Biochemist: The target is an AraC family transcriptional regulator from Paraflavitalea, possibly just one domain of it: MKEVSTLSHQDLEKVLEAARIIENNLKYHYRIPELAEKLLINKNKLKEDFKTAFGIGPYAFLLQKRLEKAKILLMADVNIRSIALSLGFVGYHAETNFIKFFKKNMHQPPAAWRRDQLKNGRIEEANKQSA

The starting design is a 94-residue minibinder: MDEKFKELKKKVKEIIKKYKLDDINVDIEKEKGESPGNYDFIYISANDGSILLELYYDDGELYFMFYTDTDESEVSIDELLEKVEKFFEEAAKQ

Backbone model:
């Protein structure tokens, strides 16, 4: 908190723009040199300032946003493989890696998590529509 | 250089085998960046798809990155191998 307040306004604006770049394309892993070049800032400074502002590095930030998006897509009934591919899990193990990633963070597999959320949603909808 | 990369890959595979973590996938991917600089990246990922380590060229020099749950840091190749071994050693205890 105090360290965020020590960033200049201009430095904070560049870090926030880096975060927006990451959030607008969760499929692609922007590396620090790429972000620094886009923002016309030194790569070591971007790395330090990003960590100061968010408490984590840009890759950890990407993974956090991928998890948030995964939950949204699961609730929208998008199939697991499509979710995995859209969030940058690629190659032979794409779906399996996404499942392990989700389970590590949510403590249950994506399909089970979606079923629990939809069950809770149907219960709340039924309560609203009670006759 | 390909020879340095092959040696790194070999050493990482030896560490994985030493700690009997057979369900860890070591994927080596080469990809190009989107920016005008067009960076070439080679990375090795853990079995959940997260990047564990990465090599890239910047201005003709080779850099090694090590990734943790919260951060990424530039390291020497010797430091990289030490951190990779520590990572798998700790994983094997759980």
């Amino acid at each position: 908190m105090k360290e965020v307040s020590t960033l200049s306004h201009q430095d904070l604006e560049k870090v926030l723009e880096a975060a927006r770049i990451i959030e607008n394309n969760l499929k692609y892993h922007y590396r620090i040199p790429e972000l620094a070049e886009k923002l016309l800032i030194n790569k070591n400074k971007l790395k330090e300032d990003f960590k100061t502002a968010f408490g984590i590095g840009p890759y950890a930030f990407l993974l956090q946003k991928r998890l948030e998006k995964a939950k949204i897509l699961l609730m929208a009934d998008v199939n697991i493989r499509s979710i995995a591919l859209s969030l940058g899990f690629v190659g032979y193990h794409a779906e399996t890696n996404f499942i392990k990633f989700f389970k590590k963070n949510m403590h249950q597999p994506p399909a089970a998590w979606r079923r629990d959320q939809l069950k809770n949603g149907r219960i709340e909808e039924a309560n609203k529509q009670s006759a | 250089m390909d020879e340095k990369f092959k040696e790194l890959k070999k050493k990482v595979k030896e560490i994985i085998k030493k700690y009997k973590l057979d369900d860890i996938n070591v994927d080596i991917e080469k990809e190009k960046g989107e920016s005008p600089g067009n960076y070439d990246f080679i990375y090795i990922s853990a079995n959940d798809g997260s990047i564990l380590l990465e090599l890239y060229y910047d201005d003709g020099e080779l850099y090694f990155m090590f990734y943790t749950d919260t951060d990424e840091s530039e390291v020497s190749i010797d430091e990289l191998l030490e951190k990779v071994e520590k990572f798998f050693e700790e994983a094997a205890k759980q």

Where do they meet?

Structural biologist: Nothing here rests on measurement; every structure and effect is a prediction. The binder's strands and loops lie against a helix-and-loop surface of the target, with charged residues such as Arg31, Glu34 and Lys43 beside Pro33 and the rings of Tyr59 and His93. Each candidate is compared with the template, the best design so far, initially the starting one.

Biochemist: What does F41N do, on the binder's second strand?

Structural biologist: Predicted affinity is far lower. Phe41 only grazes the target's Arg31, yet with a small polar amide there, the binder cannot be placed reliably. So faint a contact doesn't explain the drop.

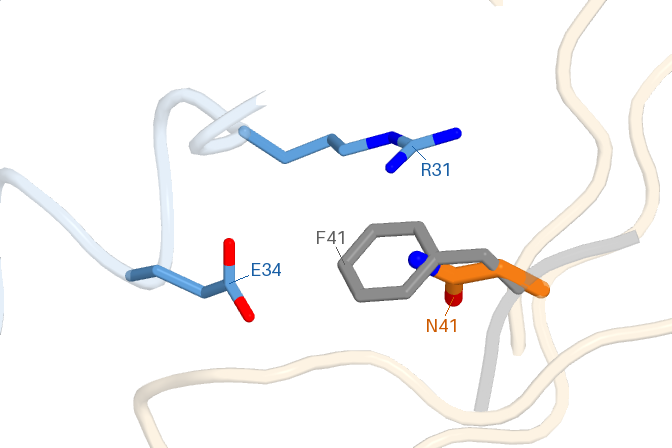
F41N overlaid on the template's pose near target Arg31 and Glu34, with the old side chain gray, the new one orange and target residues blue. Here and below, any dashes link polar atoms that lie close in one sampled model; only those that persist from model to model count as bonds in the text.

Biochemist: And E74L, on the fifth strand?

Structural biologist: It ranks far lower. Glu74 sits at the edge of contact with the target's Lys47, and the leucine version has no dependable pose. An acid may suit that positive neighborhood better than a hydrocarbon.

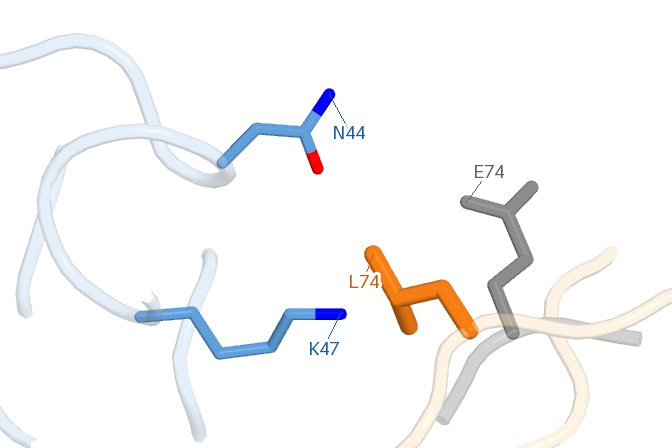
E74L with target Asn44 and Lys47.

Biochemist: What about P36L, E54D and E74I together?

Structural biologist: That candidate scores far below the template. Loop residue Pro36 has no consistent partner, Glu74 skims the target's Lys47, and Glu54, on the third strand, lies against its Arg31 in a salt bridge. After the swaps, the pose is uncertain. The shorter aspartate might not reach the arginine, but no single swap can be blamed.

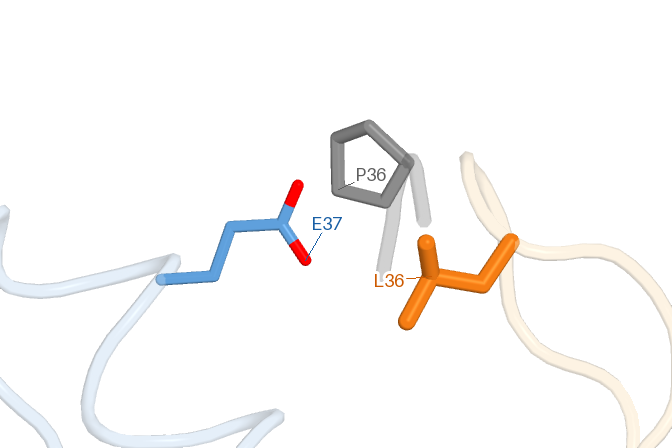
P36L overlaid on the template's pose near target Glu37.

Biochemist: How does N47E fare, in a loop?

Structural biologist: The predicted effect is negative. Asn47 just brushes the target's Lys100, so glutamate might seem a natural partner, but the complex becomes too uncertain to show any pairing. The contacts leave this unexplained.

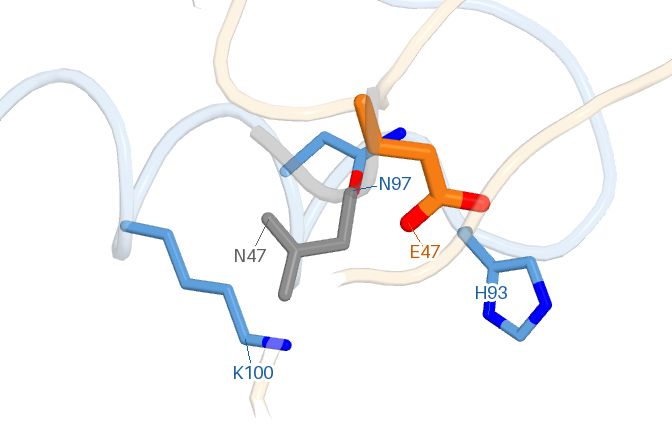
N47E overlaid on the template's pose near target His93, Asn97 and Lys100.

Biochemist: Suppose we combine N25L, E54D and Y67N.

Structural biologist: They come out far behind in the prediction. In the template, Asn25 on the first strand rests on the target's His93, Glu54 pairs with its Arg31, and Tyr67 on the fourth strand covers its His29 and Tyr59. No reliable pose remains. Losing an aromatic ring and shortening an acid could both hurt, but their effects aren't separable.

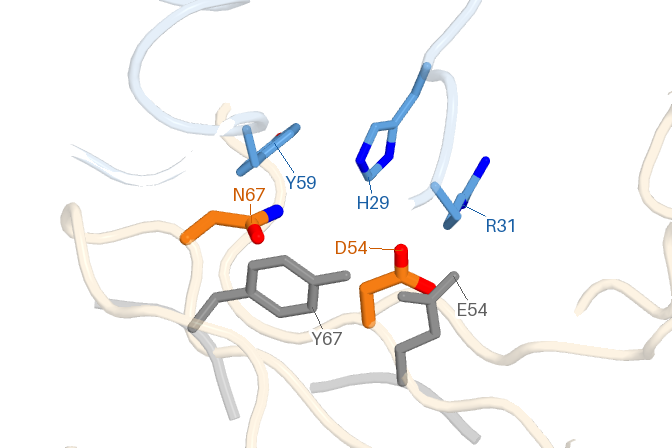
E54D and Y67N overlaid on the template's pose near target His29, Arg31 and Tyr59.

Biochemist: And D71E, on the fifth strand?

Structural biologist: It ranks far lower. Asp71 nestles against the target's Lys51 and forms a salt bridge, whereas the glutamate version has no trustworthy placement. The charge is the same, so the extra methylene may disturb the local geometry.

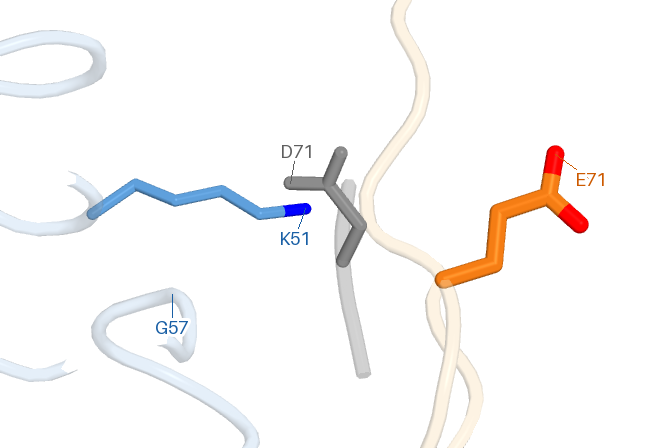
D71E with target Lys51 and Gly57.

Biochemist: What happens with E31N, on the first strand?

Structural biologist: Predicted affinity is much lower. The binder's Glu31 makes a salt bridge with the target's Arg31, and with asparagine the pose is unresolved. A shorter, neutral amide cannot form that ion pair, which probably accounts for the loss.

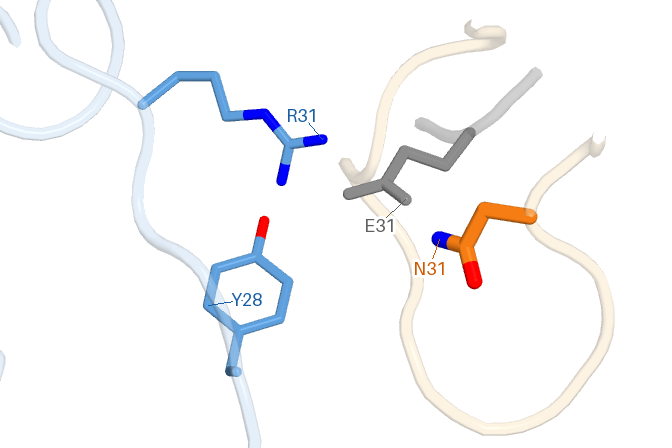
E31N with target Tyr28 and Arg31.

Biochemist: Back at binder position 41, what about F41Q?

Structural biologist: It scores below the template, though less severely than asparagine. Phe41's light touch on the target's Arg31 again gives way to an uncertain pose. Both amides suggest that this position prefers a large nonpolar side chain.

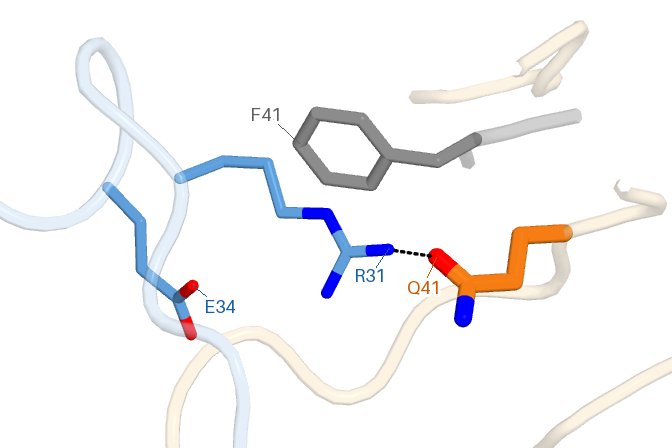
F41Q overlaid on the template's pose near target Arg31 and Glu34.

Biochemist: And E74I alone?

Structural biologist: The predicted effect is strongly negative. The acid near the target's Lys47 is gone, and no convincing pose emerges. Isoleucine generally suits strands, yet fares like leucine, so losing charge or polarity is the likelier cause. This swap alone could account for the drop in its earlier combination.

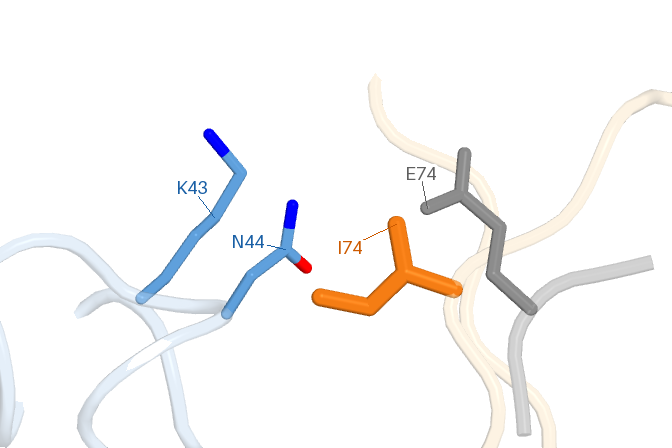
E74I with target Lys43 and Asn44.

Biochemist: What does D40Y do, on the second strand?

Structural biologist: It comes out far ahead in the prediction and becomes the template. Neither Asp40 nor Tyr40 has a persistent target contact. The gains lie elsewhere: the binder's Glu29 and Phe41 settle against the target's Val90, and its Glu31 against the target's Tyr28. Tyrosine favors strands much more than aspartate does, so it may steady the sheet that presents those residues.

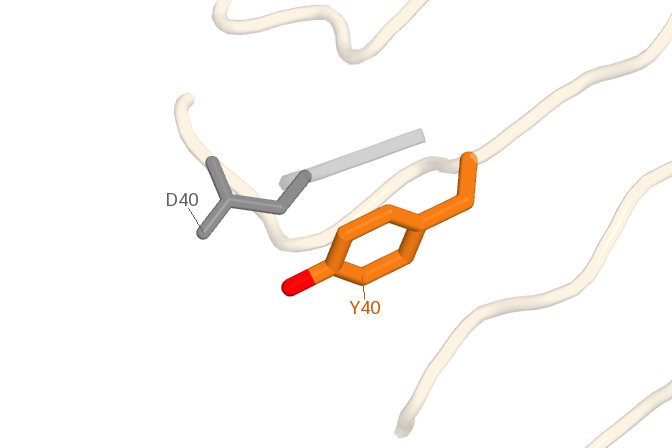
D40Y, with the earlier binder overlaid on the new pose and no target residue close enough to draw.

Biochemist: With Tyr40 in place, what about Y39D next door?

Structural biologist: That ranks far lower. Tyr39 lies across the target's Arg31 and Glu34, while the aspartate version cannot be positioned with confidence. It removes a broad packing surface and could bring like charges together at the target's Glu34, both plausible penalties.

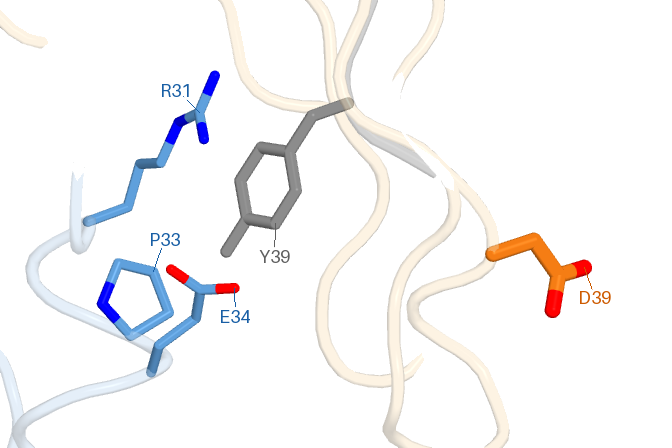
Y39D overlaid on the template's pose near target Arg31, Pro33 and Glu34.

Biochemist: And Y43F, along the same strand?

Structural biologist: Predicted affinity is essentially unchanged, so the template keeps Tyr43. Either ring rests against the target's Asn97, suggesting that the hydroxyl adds little.

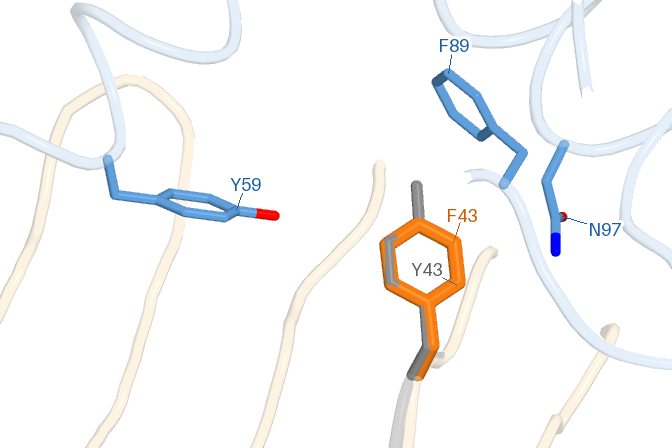
Y43F with target Tyr59, Phe89 and Asn97.

Biochemist: How do S35T, P36I and Y39L fare together?

Structural biologist: They score above the template, and all three are carried forward. In the loop, Ser35 only skims the target's Glu34 and Glu37; Thr35 makes a backbone hydrogen bond with the former, and both hydrogen-bonds to and leans on the latter. Pro36 has no regular partner, whereas Ile36 fits against the target's Arg31, Pro33 and Glu34. Leu39 keeps the tyrosine's contact with Arg31 but leaves Glu34.

Elsewhere, the binder's Glu34 takes over from its Glu31 against the target's Tyr28, adding a backbone hydrogen bond. Its Ser45 trades packing and a hydrogen bond with the target's Lys100 for a backbone hydrogen bond. The closer-fitting loop probably helps, since proline and the stems of charged side chains offer nonpolar surface, but the credit belongs to the group.

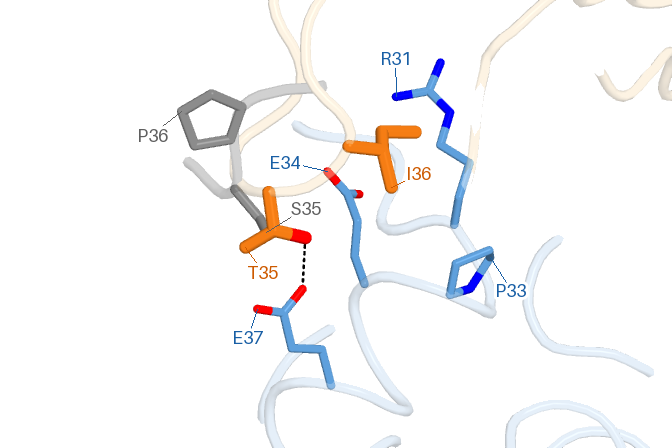
S35T and P36I with target Arg31, Pro33, Glu34 and Glu37.

Biochemist: What about D69P, in the loop after the fourth strand?

Structural biologist: The predicted effect is sharply negative. Asp69 forms a salt bridge with the target's Lys104, while proline makes only glancing contact with its Ala60 and Leu63. The binder's Ser45 also loses its backbone hydrogen bond to the target's Lys100. The missing charge may be responsible, along with proline's restriction of the loop.

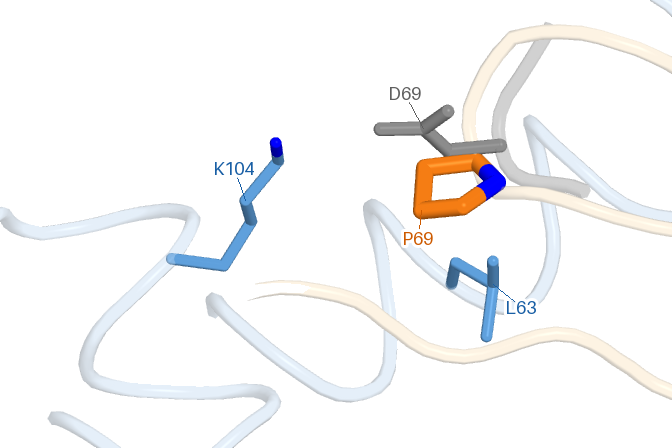
D69P with target Leu63 and Lys104.

Biochemist: And N25L with T35K and T68Y?

Structural biologist: Predicted affinity is lower. Leu25 keeps contact with the target's His93 and reaches its Thr96 and Lys100, but cannot make Asn25's hydrogen bond to its Asn97. Lys35 lies along the target's Pro33, Glu34 and Glu37, retaining the backbone bond to Glu34 but losing the hydrogen bond to Glu37. On the fourth strand, Thr68 grazes the target's Tyr59, while Tyr68 finds no lasting partner.

The binder's Glu72 gains contact with the target's Gly57, but its Asp23 and Ser45 lose their backbone bonds to the target's Lys100, and its Asp69 loses the bridge to Lys104. The added packing apparently fails to repay the lost polar contacts, though no swap is isolated.

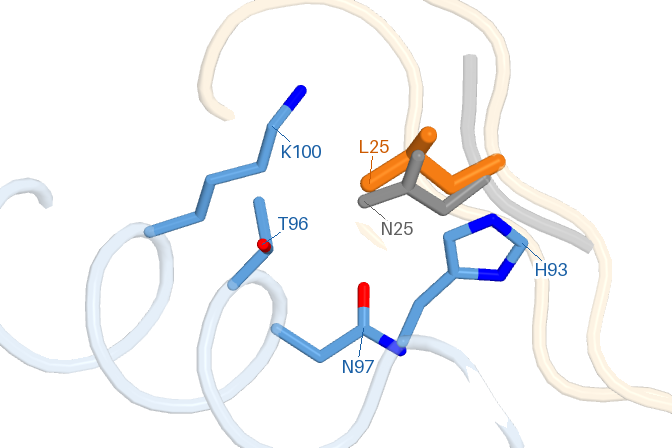
N25L with target His93, Thr96, Asn97 and Lys100.

Biochemist: What do F41A, L52P and D58Y do together?

Structural biologist: They come out far behind in the prediction. Ala41 loses Phe41's contact with the target's Val90. On the third strand, Pro52 hardly reaches the target's Tyr59, which Leu52 sits against, and Tyr58 keeps Asp58's contact with the target's Pro33 but not its salt bridge to Lys43.

The binder's Tyr43 shifts from the target's Asn97 to Val90, and its Asn25 loses the bond to Asn97. Its Ser45 exchanges the backbone bond to the target's Lys100 for another hydrogen bond, and its Asp71 gains a bridge to the target's Lys51. Any of the swaps could be costly, including proline, which lacks the backbone NH that sheet pairing uses.

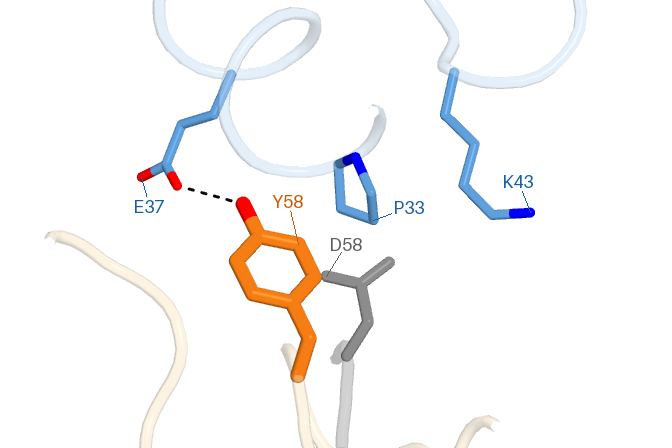
D58Y with target Pro33, Glu37 and Lys43.

Biochemist: Which design is best overall?

Structural biologist: The one carrying D40Y, S35T, P36I and Y39L, which ranks far higher than the start and has a confidently predicted interface: MDEKFKELKKKVKEIIKKYKLDDINVDIEKEKGETIGNLYFIYISANDGSILLELYYDDGELYFMFYTDTDESEVSIDELLEKVEKFFEEAAKQ

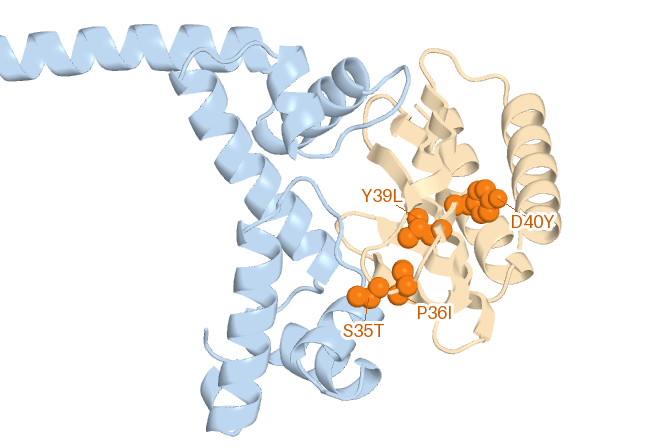
The final complex, with the target pale blue, the binder pale orange and side chains that differ from the start as orange spheres.

Biochemist: So what does this target want from a binder?

Structural biologist: The predictions favor acids facing its positive residues: binder Glu31 and Glu54 at Arg31, Glu34 at Lys38, Asp58 at Lys43 and Asp69 at Lys104. They also favor nonpolar or aromatic surface: binder Ile36, Leu39 and Tyr56 around the target's Arg31 and Pro33, Phe41 on its Val90, Leu52 and Tyr67 on its Tyr59, and either tested ring at binder position 43.

Small polar side chains complete the modelled interface, with binder Thr35 bonding to the target's Glu37, and Asn25, Asp27 and Ser45 to its Asn97. Several of these assignments rest only on contacts or grouped swaps. Tyrosine at binder position 40 is strongly favored despite having no steady contact of its own.

On the binder, the predictions argue against amides at 41, aspartate at 39 and proline at 69. In the starting design they also disfavor asparagine at 31, glutamate at 47 or 71, and leucine or isoleucine at 74, so even a faint contact is no sign that a position is free to change.